# Designing a nanobody against an archaeal Toprim domain

The target is a Toprim domain-containing protein from a Thermoproteota archaeon, and the sequence shown may be just one domain of it. The binder is a 112-residue nanobody, numbered sequentially rather than by an antibody scheme.

Target: MTQIKDHPRHRNRISFLTKEKLEEIMDWAKALSELAAEESCTIIVEGQRDMSSLRSLGVKGNYEFVREIIQSLKEGLQDEFNGHTYVILTDFDREGKLLHLNLKTMLSSLGAKIIEWPRTRYLKLGLPPKIEEAYNFVSKRRNK

Starting nanobody: EVQLVESGGGLVQAGGSLRLSCVASGITIGRNKMAWYRQPPGNERDWVATIKGERTFYADSVKGRFTVSRDNAKNTLYLQMNSLEPEDTATYYCWDNDNDIWGQGTLVTVSS

Co-folded model of the target and the binder:
């Protein structure tokens, strides 16, 4: 006879982040902010919600949205990308990974520098694959 | 206190025109990146138009019909909406990138 668990309280429990993990996330946000301040660096995200989440997490810097980059390319403004530095923080689902690959390829071909460590470290920190959820994820799991 | 206050919404027949205003207080809008978004009934908030410095950007669905502009003397962002269609029915929001703040919205209803 299969036992059925019927105490739903466990569905709503959230494990808190360890102090060490929280420090790793905050250090990542600080390091990215320092990169953006010391380099002419633009952080590319998919939209306003992603930017708001990262800003709330402490990621300061200049943000541009994927649609703005693509529209500039369609309007023939490719010269503005040459010599500029980008960090690409699109989502980590299938579509966001394709956006990252396409933007990286296209911008690099136009003379832009792509710095990858912010993206490659993001998932290793245990943050959610959707960038817009990052702040909410951390704030719900912060131990006092 | 930083605020954005939209106005100019209302009921208009298809093919008509409206001009929306977004008056900023507590900040000087200057050359800031600012945008219009809209939320159709029962749907997510969609991007409409952006102004950054002297450059303007438009969603494909409004390009050629809508014009974003600003008047720094009045600290006001505008959206001129021409050739309105029923699909343009939404609450329109002004957004300021630098402060990440929104207005309360103004409702536009386009009747057929």

The site spans a helical stretch carrying Q48, R49, M51 and R55, a loop and strand from G61 to F65, and a largely helical, acid-rich region from R67 to E80. All structures and binding effects here are computed, not measured. Each variant is built on and compared with the reference, the best design so far, which is initially the starting nanobody.

## 1. Positions 33, 55, 57 and 97

Computed for K to P at position 33, R to L at 55, F to Y at 57 and N to Q at 97: much weaker binding.

In the reference, binder K33 (CDR1) forms a salt bridge with target E68, and binder R55 (CDR2) pairs with target E75 and E80. Binder F57 (CDR2) rests on target Q71, while binder N97 (CDR3) makes a backbone hydrogen bond with target R55. The variant has no reliable pose. Removing positive charges that face acids is a plausible cause, though no substitution is tested alone. The reference stands.

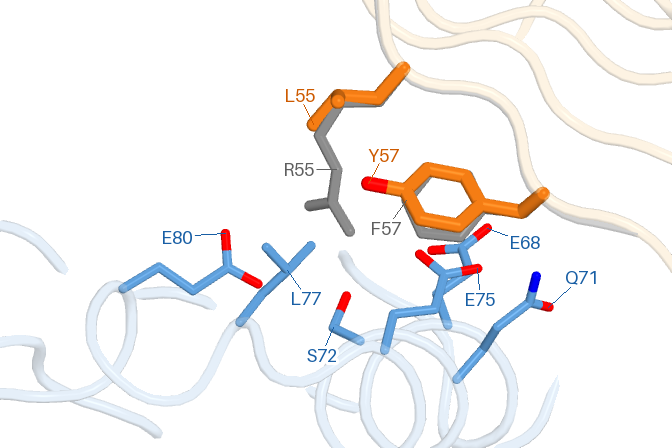
F57Y and R55L overlaid on the earlier pose near target Q71, E75 and E80, with old side chains gray, new ones orange and target residues blue. Here and below, any dashes link polar atoms that lie close in one sampled model; the description keeps to bonds found in a majority of the models.

## 2. Positions 97 and 98

Changing N to D at position 97 and D to R at 98 is predicted to weaken binding greatly.

Both CDR3 residues lie by target R55, which binder N97 hydrogen-bonds and binder D98 only grazes. An arginine at 98 may be repelled by that positive charge, but no dependable pose emerges to show it. Neither change is kept.

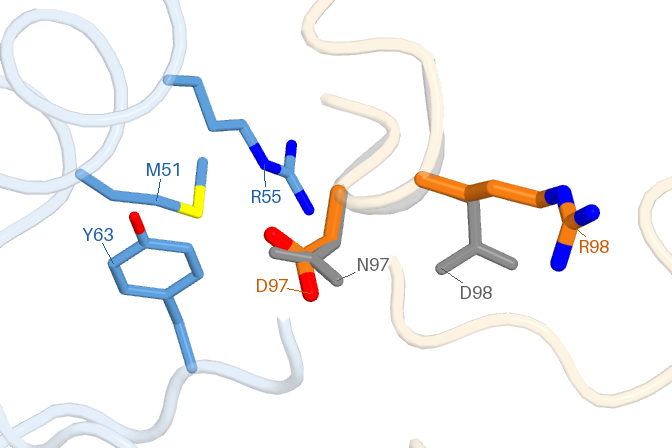
N97D and D98R overlaid on the earlier pose beside target M51, R55 and Y63.

## 3. Positions 55, 56, 98 and 100

This variant has R to W at position 55, T to D at 56, D to E at 98 and D to E at 100. Predicted outcome: a large loss of affinity.

Binder T56 and D98 are peripheral, but D100 in CDR3 hydrogen-bonds to target Q48 and S52. The new complex cannot be placed with confidence. Tryptophan cannot replace the salt bridges of binder R55, and D56 adds negative charge near an acidic surface, so both are suspects. The reference is unchanged.

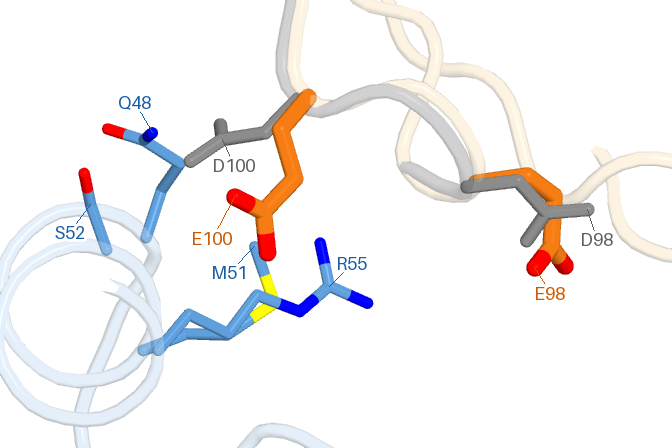
D100E and D98E overlaid on the earlier pose near target Q48, S52 and R55.

## 4. Positions 57 and 58

Put simply, F to L at position 57 with Y to V at 58 makes the modelled binder stick more tightly.

In CDR2, F57 packed against target Q71, and L57 reaches E68 as well. Position 58 stays marginal. Binder D46 gains a salt bridge with target R67, and binder W47 and T50 settle against target Q71 and E68, respectively. Some polar links go, including the salt bridge from binder R55 to target E75. Smaller side chains may let this face sit closer to the helix. The variant becomes the reference.

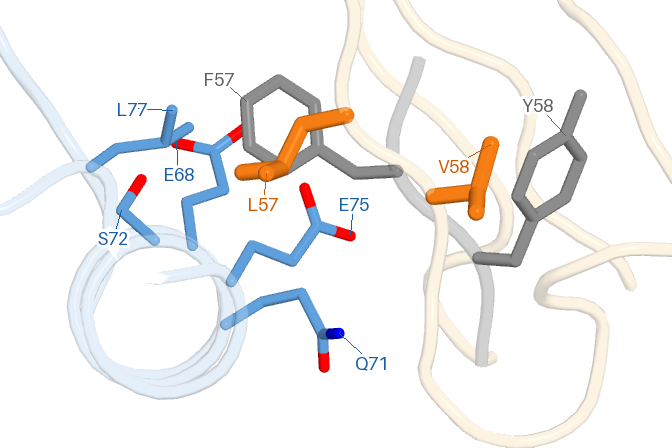
F57L and Y58V beside target E68, Q71 and E75.

## 5. Positions 57 and 100

With L to F at position 57 and D to E at 100, the predicted grip on the target is much looser.

Binder L57 was packing on target E68 and Q71, and binder D100 was hydrogen-bonding to target Q48 and S52. Both replacements are larger and could disturb those fits, but without a trustworthy pose their effects remain unresolved. L57 and D100 stay.

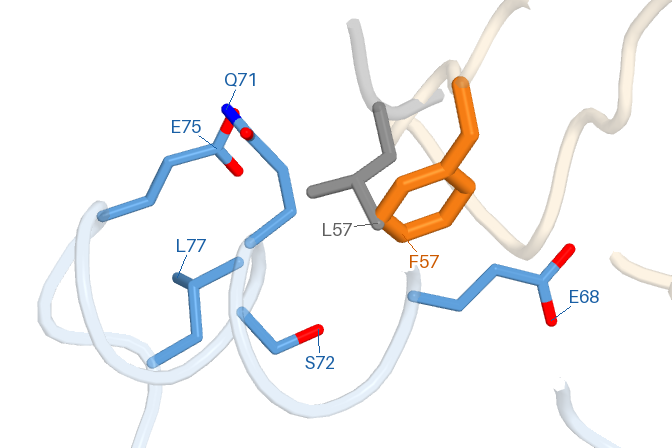
L57F near target E68, Q71 and S72.

## 6. Positions 33, 55, 97 and 100

Computed for K to R at position 33, R to K at 55, N to T at 97 and D to Q at 100: tighter binding.

The pose shifts. Binder Q100 gives up the aspartate's bonds to target Q48 and S52, instead hydrogen-bonding to target R55 and the Y63 backbone and packing against N62 and Y63. A glutamine amide both donates and accepts hydrogen bonds, which may suit this exposed backbone. Binder T97 now leans on target E64.

Binder R33 keeps the salt bridge to target E68 and adds E80 and S72, whereas binder K55 loses the arginine's bridge to E80. Framework Y37 picks up target F65 and E68. The credit belongs to the set, which becomes the reference.

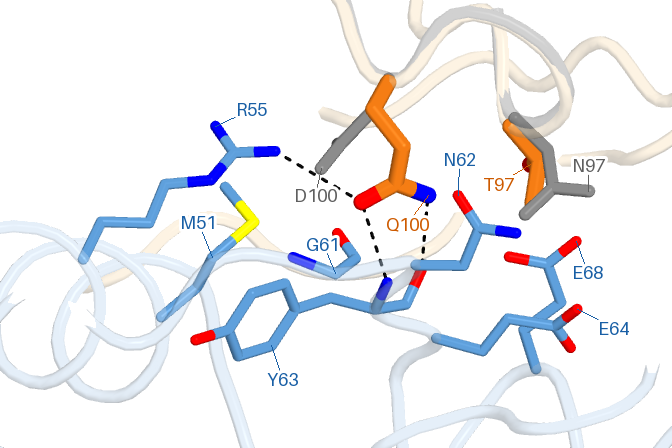
D100Q and N97T near target R55, N62, Y63 and E64, with the old binder overlaid on the new pose.

## 7. Positions 33 and 52

Substituting R to E at position 33 and K to E at 52 sharply weakens predicted binding.

Binder R33 was paired with target E68 and E80, and binder K52 in CDR2 with E80. No convincing pose remains. Reversing these charges sets acid against acid, so repulsion is the likely explanation. Both basic residues are retained.

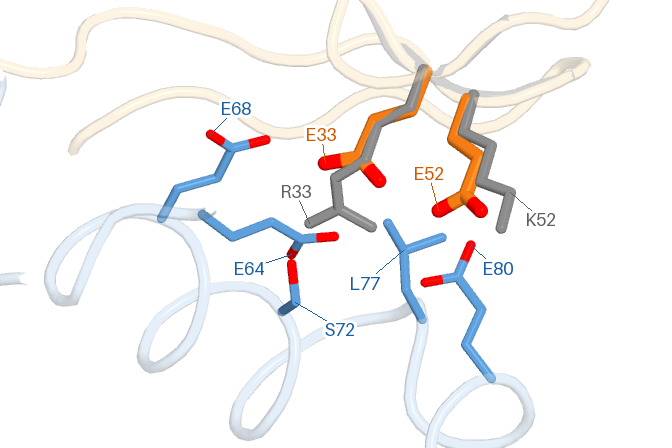
R33E and K52E overlaid on the earlier pose near target E64, E68 and E80.

## 8. Positions 57 and 58

Here the substitutions are L to N at position 57 and V to I at 58. The predicted result is a large drop in affinity.

In the shifted pose, binder L57 lies across target S72, E75 and L77. Asparagine keeps only E75, while I58, like valine, just brushes target Q71. Binder W47 also comes off target R67. Although binder R33 gains a salt bridge with target E64, the lost packing suggests that position 57 needs a nonpolar side chain. The reference holds.

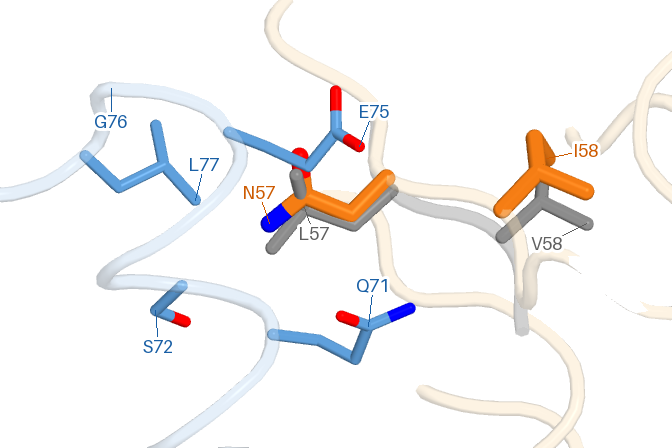
L57N and V58I beside target Q71, S72, E75 and L77.

## 9. Positions 55 and 95

In plain terms, K to L at position 55 with W to M at 95 is expected to make the binder stick far less tightly.

Binder K55 hardly touches the target, but W95 in CDR3 covers the hydrophobic target residues M51 and F65. A flexible methionine probably cannot match that broad ring, although removing the lysine's charge may also matter. The model finds no secure pose, and both changes are dropped.

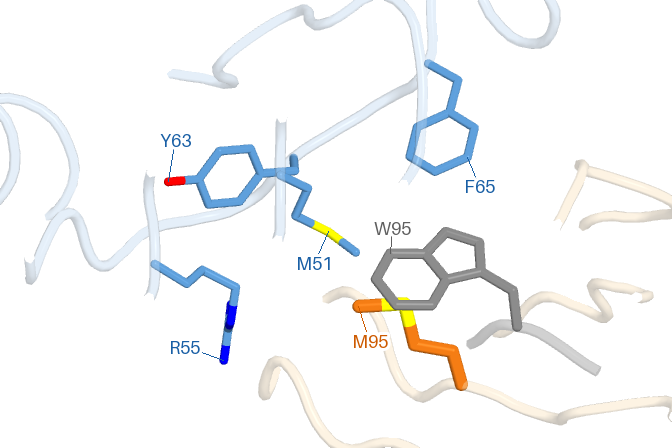
W95M near target M51, Y63 and F65.

## 10. Positions 33 and 35

With R to K at position 33 and A to G at 35, the computed grip is tighter than before.

Both sit in CDR1. Binder R33 bridged target E68 and E80, and K33 bridges E64 and E68. A35 only skimmed E68, and glycine makes no lasting contact. Binder Q100 adds a hydrogen bond to target N62 and binder D46 packs on target R67, while binder Y37 loses its hydrogen bond to E68. Lysine may fit between the glutamates better, or glycine may allow a small adjustment. The pair is carried forward in the new reference.

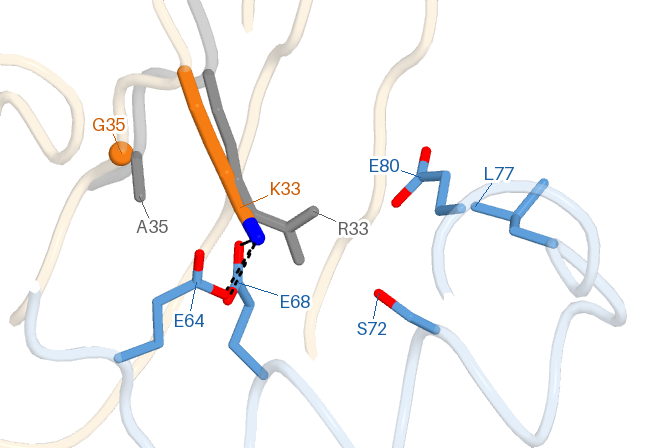
R33K and A35G near target E64, E68 and E80.

## 11. Positions 52, 55, 95 and 97

Computed for K to M at position 52, K to T at 55, W to K at 95 and T to I at 97: far weaker binding.

The binder's K52 and K55 now only fringe target E80 and D79, while T97 packs on target E64. Lysine at 95 puts a charge where tryptophan covered target M51 and F65. That is a likely liability, but the variant yields no firm pose and the cause is not isolated. The reference remains.

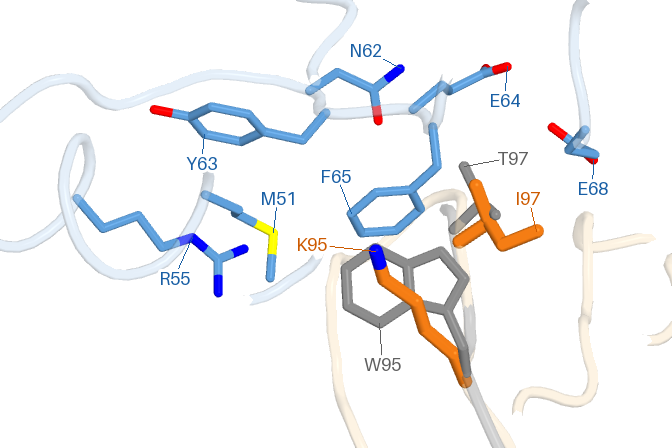
T97I and W95K overlaid on the earlier pose near target M51, E64 and F65.

## 12. Positions 57 and 100

Changing L to A at position 57 and Q to P at 100 is predicted to weaken binding severely.

Alanine is probably too short to span target S72, E75 and L77 as leucine does. Proline lacks both a side-chain amide and a backbone NH, so it is poorly equipped to replace Q100's bonds with target R55, N62 and Y63. The pose becomes uncertain, and neither substitution is adopted.

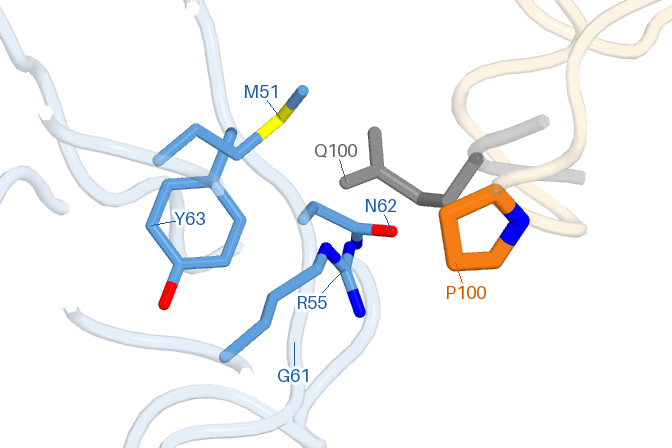
Q100P beside target R55, N62 and Y63.

## 13. Positions 33, 50, 58 and 100

This variant carries K to R at position 33, T to Y at 50, V to L at 58 and Q to T at 100. The prediction is a steep loss of affinity.

Binder T50 in CDR2 packs and hydrogen-bonds against target E68, where tyrosine may be too bulky. Threonine at 100 may fall short of glutamine's partners. Arginine at 33 served in an earlier reference, and position 58 makes little contact, so these are less obvious suspects. No reliable pose is available to decide, and the reference stays.

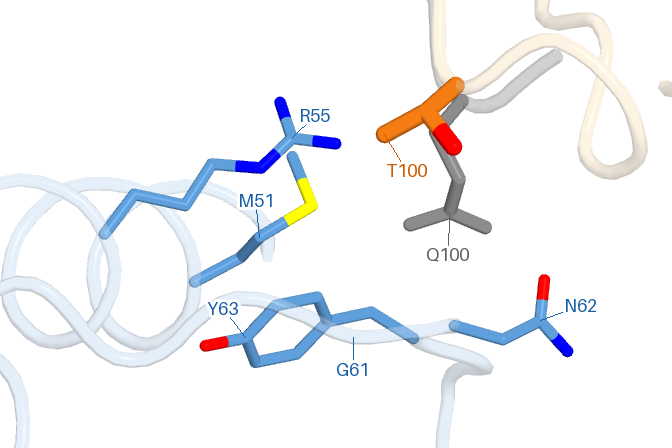
Q100T overlaid on the earlier pose near target R55, N62 and Y63.

## 14. Positions 95 and 100

Simply put, W to F at position 95 with Q to H at 100 makes the modelled binder stick much less tightly.

Binder F95 keeps target M51 but loses F65. Binder H100 packs against target M51, S52 and R55, without glutamine's hydrogen bonds. Framework R45 and D46 also lose packing on target Q48 and R67. Binder K55 gains links to target S72 and E80, but these apparently cannot make up for CDR3's lost hold on the strand. W95 and Q100 are kept.

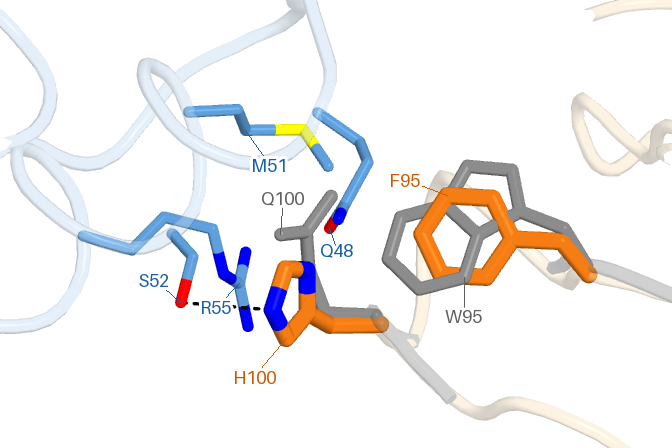
Q100H and W95F near target M51, S52 and R55, with the old binder overlaid on the new pose.

## 15. Positions 55, 57, 97 and 100

After K to R at position 55, L to F at 57, T to N at 97 and Q to D at 100, the predicted grip is far looser.

All four restore starting residues, yet no credible pose results. They replace L57's packing on the helix, T97's on target E64 and Q100's hydrogen bonds, now in a binder containing G35 and V58. A residue's value evidently depends on its surroundings. The reference is retained.

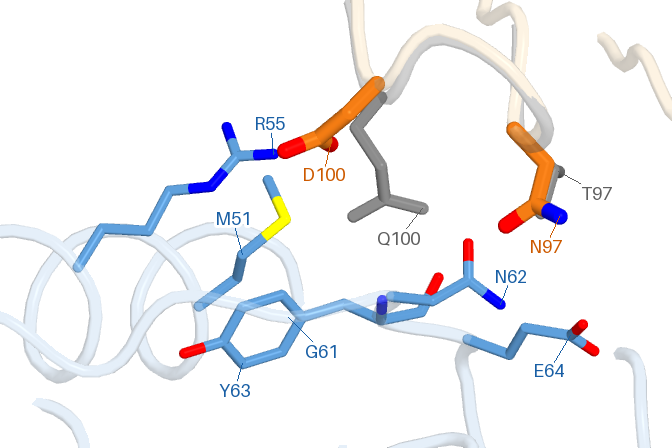
Q100D and T97N overlaid on the earlier pose near target R55, N62, Y63 and E64.

## 16. Positions 55 and 57

Computed for K to R at position 55 and L to F at 57: much weaker binding.

Even with CDR3 untouched, this pair leaves no well-defined pose. Binder K55 only grazes target D79, whereas L57 packs on target S72, E75 and L77. Phenylalanine may crowd that patch, as in variants 5 and 15, though it is never restored alone. The reference does not change.

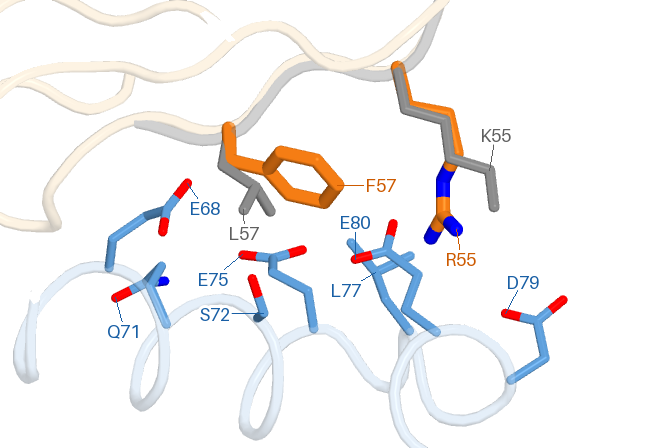
L57F and K55R overlaid on the earlier pose near target S72, E75, L77 and D79.

## What this target wants from a binder

The best design is variant 10, with a confidently modelled interface and predicted binding far stronger than at the start. It carries G35, K55, L57, V58, T97 and Q100, with position 33 back at lysine.

Final nanobody: EVQLVESGGGLVQAGGSLRLSCVASGITIGRNKMGWYRQPPGNERDWVATIKGEKTLVADSVKGRFTVSRDNAKNTLYLQMNSLEPEDTATYYCWDTDNQIWGQGTLVTVSS

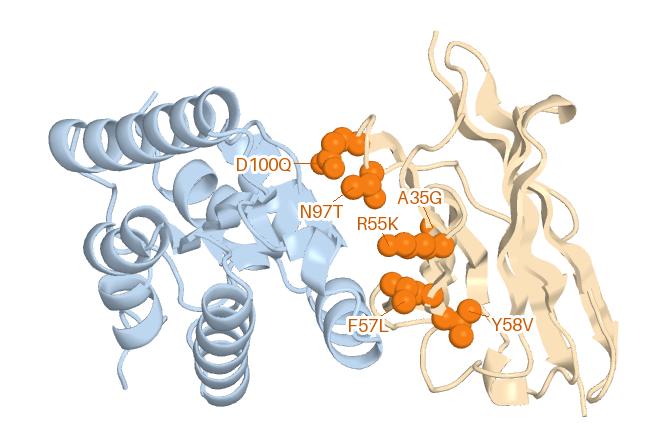
The final complex, with the target pale blue, the binder pale orange and side chains that differ from the start as orange spheres.

The predictions favor a positive charge at binder position 33, facing target E64 and E68, and small threonines at 50 and 97 against the same acids. They favor leucine at 57 across target S72, E75 and L77, tryptophan at 95 over target M51 and F65, and glutamine at 100 bonding to target R55, N62 and Y63.

The unaltered framework also carries much of the modelled interface. Binder Y37 and W102 join W95 around target F65, and binder W47 lies along target R67, E68 and Q71. Binder E44, D46, D60 and K63 form salt bridges with target R49, R67, K74 and E75, respectively.

The predictions argue against acids at binder positions 33 and 52, against aromatic, polar or very small residues at 57, and against replacing W95 or Q100. Because every substitution came with others, these preferences are inferred from combinations.